# Designing a minibinder for a FeoA-like protein

The target is a ferrous iron transporter FeoA-like domain-containing protein from Bacillota.

Target sequence: MENQNTLNKIKSNNYVEVINLDVNGDMRRRFLDLGIIKGTRIKILYRSPLGDPRAYLIRGAVIAIRDEEAEHIYVQSINKEMN

Starting binder sequence: SEELAAVLFVAFLLEELLEELGIEFSEEELGGVSPAELRGIKTPAAAARFARRHGEAGARKAAAALLKKLREESDETYDRIFTRTFSRVFRALQ

Computed backbone of the complex, before any changes:
């Protein structure tokens, strides 16, 4: 089972934990302001009808993140079996 | 389901565009979907009835029209409306 991937590649209704951010500048500041830091848990919700952006549950808030942004957020699956 | 989320998204986005920006849509602009029908969709049950009538393609056509208009706005307005709409969908699915 792959434990590391970018946020945009995770299937909906799964939980992940942030490992690091592969981005600098304004986008990094935005992610940090949203509370997207190492250790943050994110639930992947659903995509807009056209596929992008996607909704995520982050620290109790529903946040829209485009795939081109989410690909810079490295995550690992929560390791417990979900069944 | 993702289908119900998509339908709720379209319905709530229509409302957000009217409330925030004063933008209205005709049935023709929405690809044959009545704005009045969309305004009536507040619950997963109503979304399911819409999906049975219009299929997945109906929600996508309506979404395309709404999102085309939203893309004319500033990035800040676009992000705010998307986030609000997604939040309403999330609550409705609880």
């Amino acid at each position: 089972m792959e434990n590391q991937n970018t946020l945009n590649k995770i299937k909906s209704n799964n939980y992940v934990e942030v490992i690091n951010l592969d981005v600098n500048g304004d986008m990094r500041r935005r992610f940090l302001d949203l509370g997207i830091i190492k250790g943050t848990r994110i639930k992947i919700l659903y995509r807009s009808p056209l596929g992008d952006p996607r909704a995520y549950l982050i620290r109790g808030a529903v946040i829209a993140i485009r795939d081109e942004e989410a690909e810079h957020i490295y995550v690992q699956s929560i390791n417990k079996e979900m069944n | 389901s993702e289908e119900l989320a998509a339908v709720l998204f379209v319905a709530f986005l229509l409302e957000e565009l009217l409330e925030e920006l004063g933008i209205e849509f005709s049935e023709e602009e929405l690809g044959g979907v009545s704005p009045a029908e969309l305004r009536g969709i507040k619950t997963p049950a109503a979304a399911a009835r819409f999906a049975r009538r219009h299929g997945e393609a109906g929600a996508r056509k309506a979404a395309a029209a709404l999102l085309k208009k939203l893309r004319e706005e500033s990035d800040e307005t676009y992000d705010r409306i998307f986030t609000r709409t997604f939040s309403r969908v999330f609550r409705a699915l609880q």

All structures and outcomes here are computed predictions, not laboratory measurements.

## 1. What does p.Ala64Gly do in the binder's fourth helix?

The change is predicted to be tolerated, with no clear gain. Binder Ala64 only grazes target Leu50, and glycine does the same, so the missing methyl group seems to matter little. The starting design remains the parent, the best design so far and the basis for the next trial.

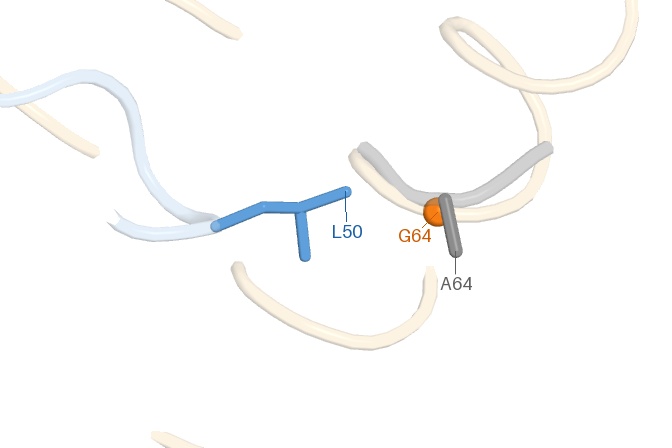
Binder p.Ala64Gly beside target Leu50, with the old side chain in gray, the new one in orange and the target residue in blue. Dashes in these pictures mark polar contacts in a single prediction; only those that persist from model to model count as bonds in the text.

## 2. How does p.Arg60Tyr fare, a turn earlier in that helix?

It scores about level with the parent and is not kept. Arg60 skims target Pro49 and Leu50, whereas tyrosine rests against Pro49, and binder Phe9 gains contact with target Ser48. Aromatic rings often pair well with proline, but here the added contacts bring no evident benefit.

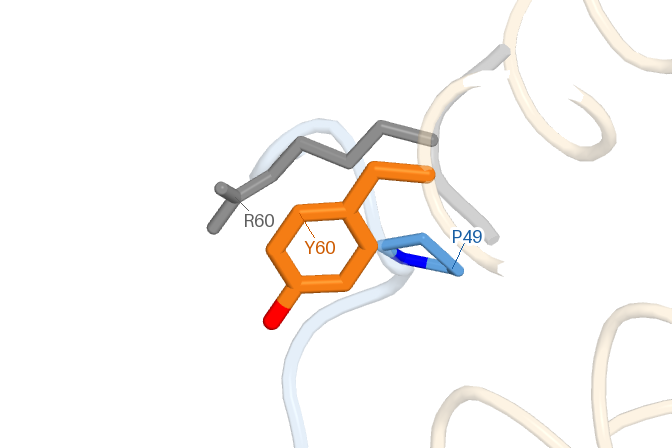
Binder p.Arg60Tyr with target Pro49.

## 3. What follows when p.Phe90His exchanges one ring for another?

The exchange is computed to be favorable, and this design becomes the parent. In the fifth helix, Phe90 lies against target Leu45, Leu57 and Val62 and has a backbone hydrogen bond with Tyr46. Histidine keeps Leu45 and Val62, gives up Leu57, and both touches and hydrogen-bonds to Tyr46. Its smaller, polar ring may suit strands that offer a hydrogen-bond partner beside nonpolar side chains.

Elsewhere, binder Asp75 gains a salt bridge to target Arg66, and target Ser48 trades contact with binder Phe82 for contact with binder Phe9.

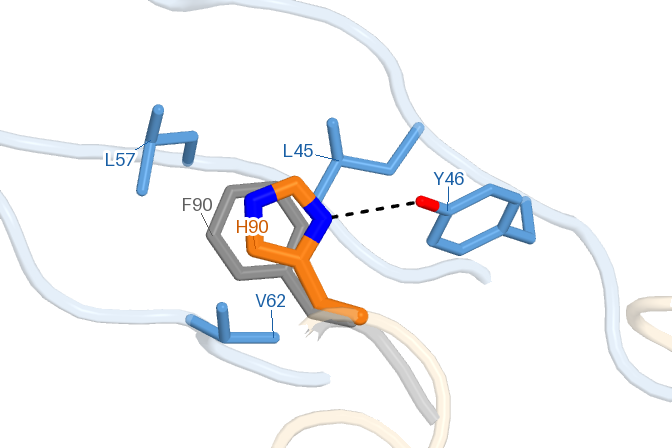
Binder p.Phe90His among target Leu45, Tyr46, Leu57 and Val62.

## 4. How does a branched side chain do there, with p.His90Ile?

This design scores below the parent, so His90 stays. Isoleucine still meets target Tyr46 and Val62, but loses Leu45 and the hydrogen bond to Tyr46. Nonpolar contact alone apparently does not replace what histidine supplies.

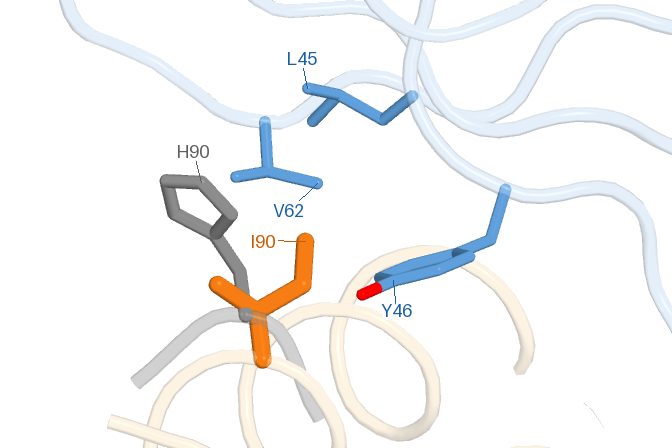
Binder p.His90Ile with target Leu45, Tyr46 and Val62.

## 5. What is the effect of p.Phe86Val in the fifth helix?

It is predicted to be severely damaging and is dropped. Phe86 nestles among target Tyr46, Arg47, Ser48, Pro53, Arg54, Ala55 and Ala64. With valine, the binder can no longer be placed reliably on the target. The short side chain probably cannot fill the space that the ring occupies.

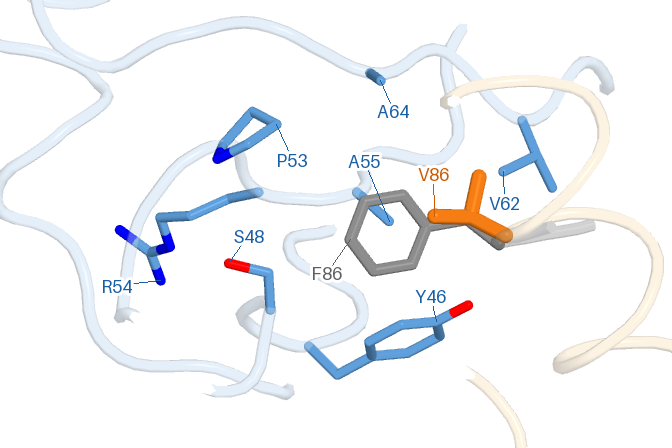
Binder p.Phe86Val among target Tyr46, Ser48, Pro53, Arg54, Ala55, Val62 and Ala64.

## 6. What happens with p.Thr83Phe, one turn away?

The change is computed to be unfavorable, and Thr83 is retained. Threonine hydrogen-bonds to the backbone of target Ala64, while phenylalanine instead leans on target Val62 and Ile63. The salt bridge from binder Asp75 to target Arg66 also disappears. The new nonpolar contacts seem a poor trade for these polar links.

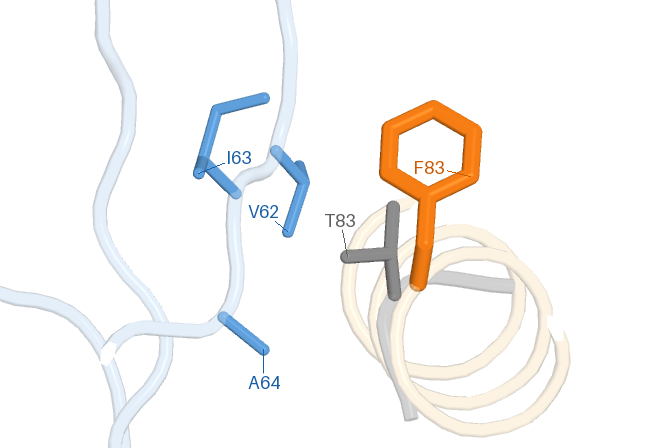
Binder p.Thr83Phe beside target Val62, Ile63 and Ala64.

## 7. How does p.His90Leu compare with the parent?

Leucine scores below histidine and is set aside. It touches target Tyr46 without the hydrogen bond and loses Leu45 and Val62, while binder Leu93 also loses its contact with Tyr46. As with isoleucine, a branched hydrocarbon appears to fit less well than a flat, polar ring.

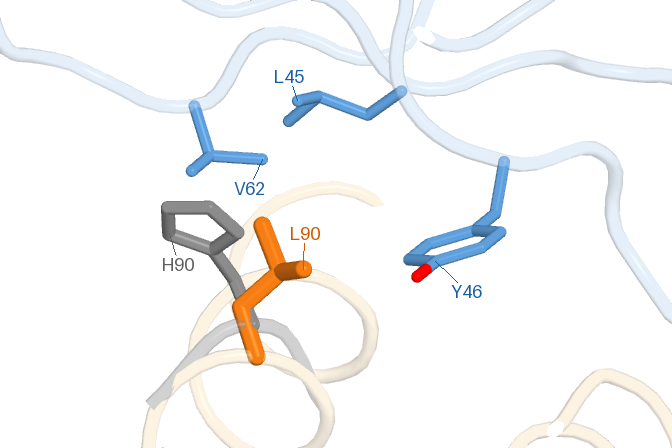
Binder p.His90Leu with target Leu45, Tyr46 and Val62.

## 8. What comes of removing a charge with p.Asp75Tyr?

The change is predicted to be tolerated, but the parent stays as it is. Asp75, in the fifth helix, forms a salt bridge with target Arg66, which tyrosine merely brushes. That bridge therefore looks dispensable, suggesting that its loss was not the main problem in trial 6.

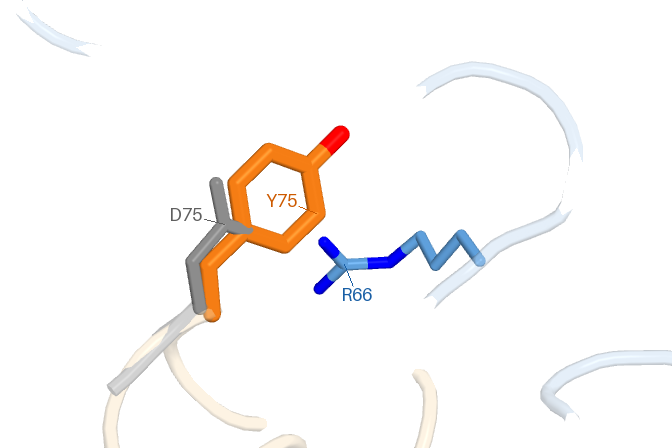
Binder p.Asp75Tyr beside target Arg66.

## 9. Does p.Ala59Gly make a difference in the fourth helix?

The design scores much like the parent and is not adopted. Neither alanine nor glycine makes a lasting contact with the target here. Glycine tends to loosen helices, but no such cost shows in this outcome.

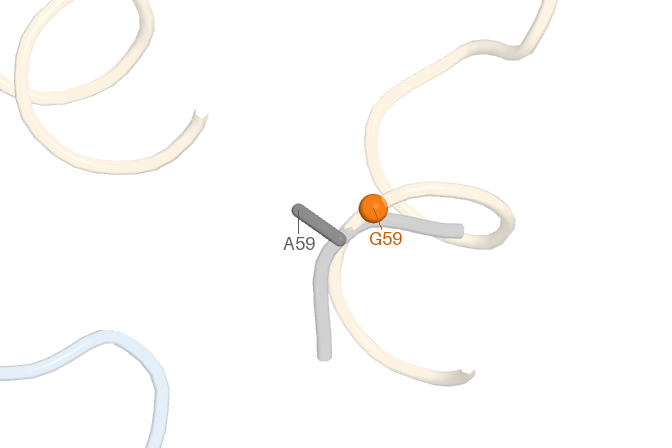
Binder p.Ala59Gly, with no target residue near enough to draw.

## 10. What does p.Leu93Ile do near the binder's C-terminus?

It is computed to be neutral, and Leu93 remains. Leucine lies against target Tyr46, whereas its isomer, which branches closer to the backbone, has no persistent target contact. This contact at the end of the fifth helix seems to contribute little.

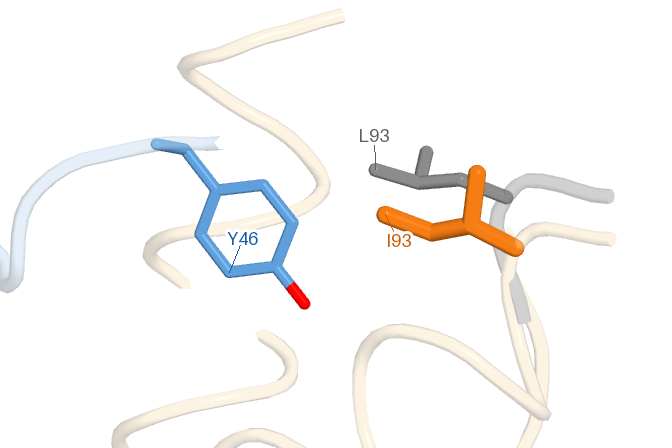
Binder p.Leu93Ile with target Tyr46.

## 11. How does a flexible side chain fare in p.Thr83Met?

The design scores far below the parent and is discarded. Methionine lacks the hydroxyl that lets threonine hydrogen-bond to the backbone of target Ala64, and no trustworthy arrangement of the complex emerges. Taken with the phenylalanine trial, this suggests that position 83 needs a small polar residue, although size and hydrogen bonding are not tested separately.

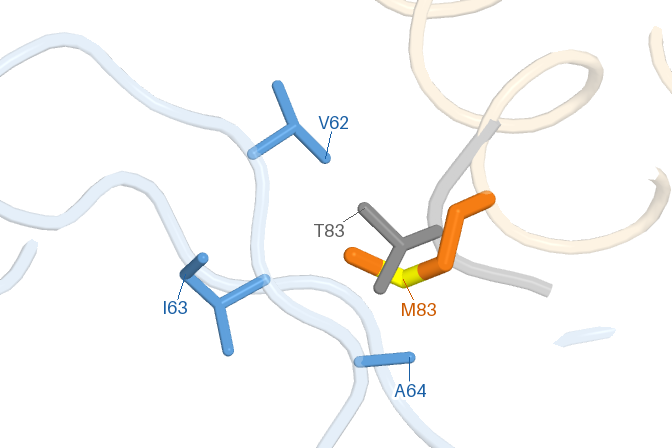
Binder p.Thr83Met beside target Val62, Ile63 and Ala64.

## 12. What happens when p.Ala63Val adds bulk to the fourth helix?

Valine is predicted to be tolerated, without an advantage that would carry it forward. Binder Ala63 touches target Pro49, and valine reaches both Pro49 and Leu50. There seems to be room beside this target loop, but little reward for filling it.

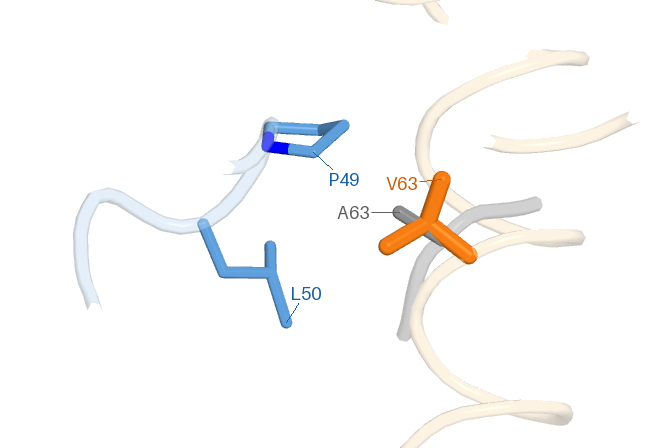
Binder p.Ala63Val with target Pro49 and Leu50.

## 13. What is the result of p.His90Ala?

It is computed to be strongly unfavorable, so the parent stands. Histidine contacts target Leu45, Tyr46 and Val62, but the alanine design has no dependable placement from which to read contacts. A methyl group presumably supplies neither the ring's hydrogen bonding nor the partial packing that leucine and isoleucine retain.

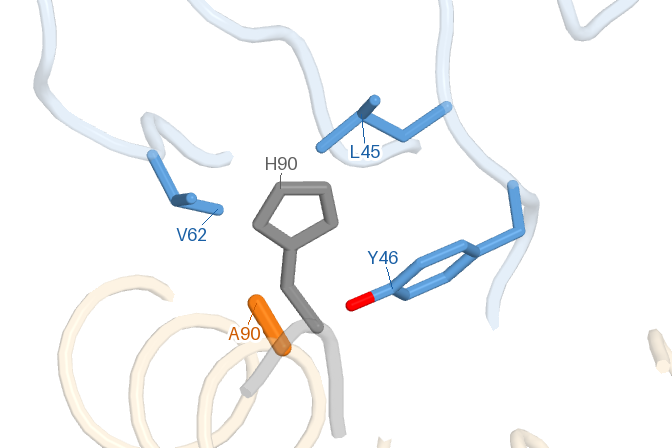
Binder p.His90Ala with target Leu45, Tyr46 and Val62.

## 14. How does the design respond to p.Phe86Met?

Methionine is predicted to be highly damaging, and Phe86 stays. The ring's broad contact, spanning target Tyr46 to Ser48, Pro53 to Ala55 and Ala64, gives way to a complex too uncertain to interpret. Since both valine and the longer methionine fare badly, the site probably requires aromatic shape as well as hydrophobicity.

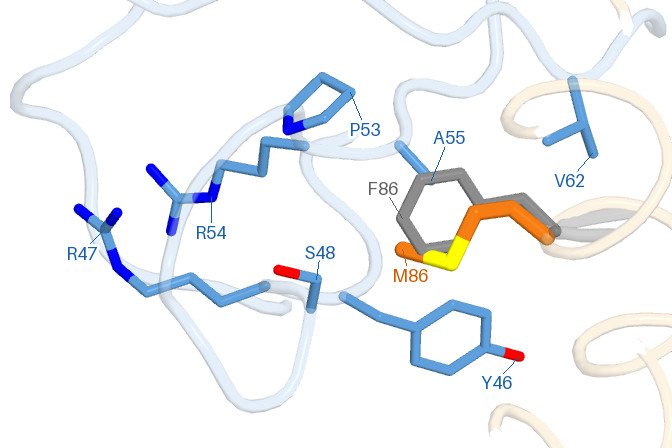
Binder p.Phe86Met among target Tyr46, Arg47, Ser48, Pro53, Arg54, Ala55 and Val62.

## 15. What does a positive charge do in p.His90Arg?

Arginine scores far below histidine and is rejected. The parent's fit against target Leu45, Tyr46 and Val62 is replaced by no convincing binding arrangement. Although arginine can donate hydrogen bonds, its length and charge may be ill suited to this largely nonpolar patch.

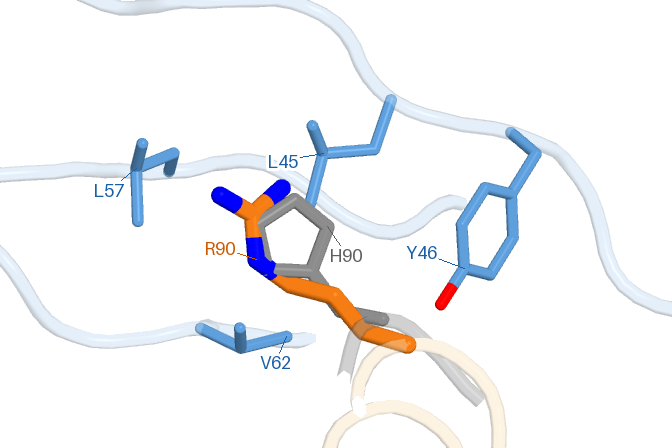
Binder p.His90Arg among target Leu45, Tyr46, Leu57 and Val62.

## 16. How does p.Ala5Ile fare in the first helix?

The change is predicted to be advantageous and joins His90 in a new parent. Alanine and isoleucine both rest on target Tyr46, and the larger side chain may cover more of its ring. Binder His90 meanwhile loses its packing against Tyr46, so the contacts alone do not fully explain the gain.

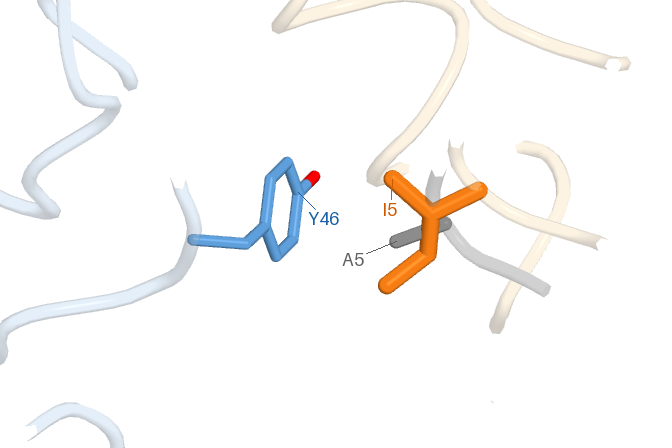
Binder p.Ala5Ile beside target Tyr46.

## 17. Does p.Ala59Val make a difference in the fourth helix?

It scores about the same as the new parent and is not kept. Like alanine and glycine, valine finds no stable partner on the target. Position 59 seems indifferent to these modest differences in size.

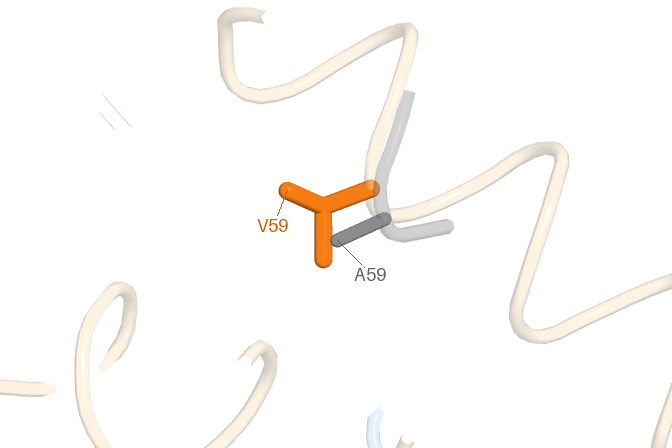
Binder p.Ala59Val, with no target residue near enough to draw.

## 18. What follows when p.Phe82Ala removes a ring from the fifth helix?

The change is computed to be strongly favorable and is kept. Phe82 presses against target Pro53, whereas alanine only lightly meets target Pro53 and Ala64. Binder His90 also regains its packing against target Tyr46. One reading is that the bulky ring hinders the helix from settling onto the target, so that less contact at this position allows a better fit overall.

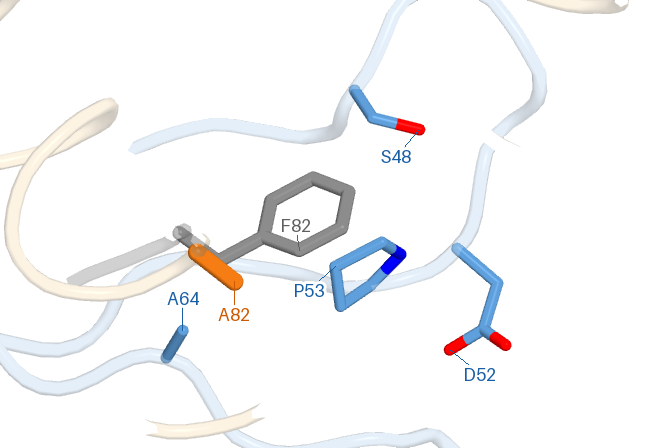
Binder p.Phe82Ala with target Ser48, Asp52, Pro53 and Ala64.

## The resulting design

The best design carries p.Ala5Ile + p.Phe82Ala + p.Phe90His. It scores far above the starting design, and its interface is predicted with confidence.

Final binder sequence: SEELIAVLFVAFLLEELLEELGIEFSEEELGGVSPAELRGIKTPAAAARFARRHGEAGARKAAAALLKKLREESDETYDRIATRTFSRVHRALQ

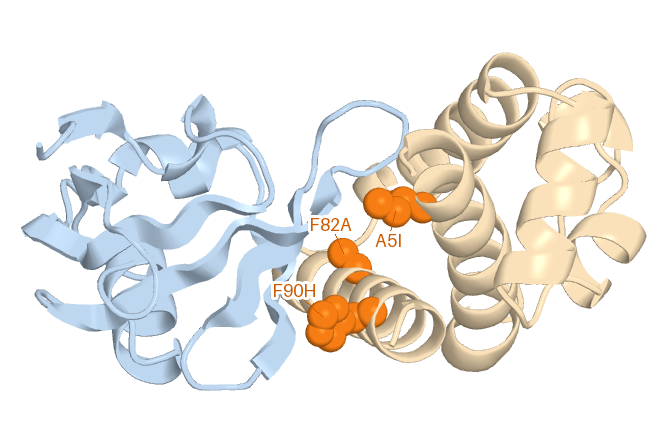
The whole final complex, with the target in pale blue, the binder in pale orange and the side chains that differ from the start as orange spheres.

## What this target wants from a binder

The predictions favor an interface carried by positions 83, 86 and 90, along one face of the binder's fifth helix. Thr83 offers a small polar side chain to the backbone of target Ala64, and Phe86 sets an aromatic ring among the target's strands and loop. His90 combines packing near target Leu45 and Val62 with a hydrogen bond to Tyr46. Around these, the predictions prefer a small residue at binder position 82, next to target Pro53, and the larger, nonpolar isoleucine over alanine at position 5, against target Tyr46.

The surrounding contacts look more forgiving. Binder positions 60, 63 and 64, facing target Pro49 and Leu50, accept the changes tried without benefit, as do positions 75 and 93. The final model also has salt bridges from binder Arg71 to target Asp52 and from binder Asp79 to target Arg30 and Arg66, though Asp79 lies near the like-charged target Glu69. No trial tests their value.

The predictions argue against bulky nonpolar residues at binder position 83, nonaromatic replacements such as valine or methionine at 86, and aliphatic residues or arginine at 90. They also disfavor keeping phenylalanine at 82, even though it touches the target.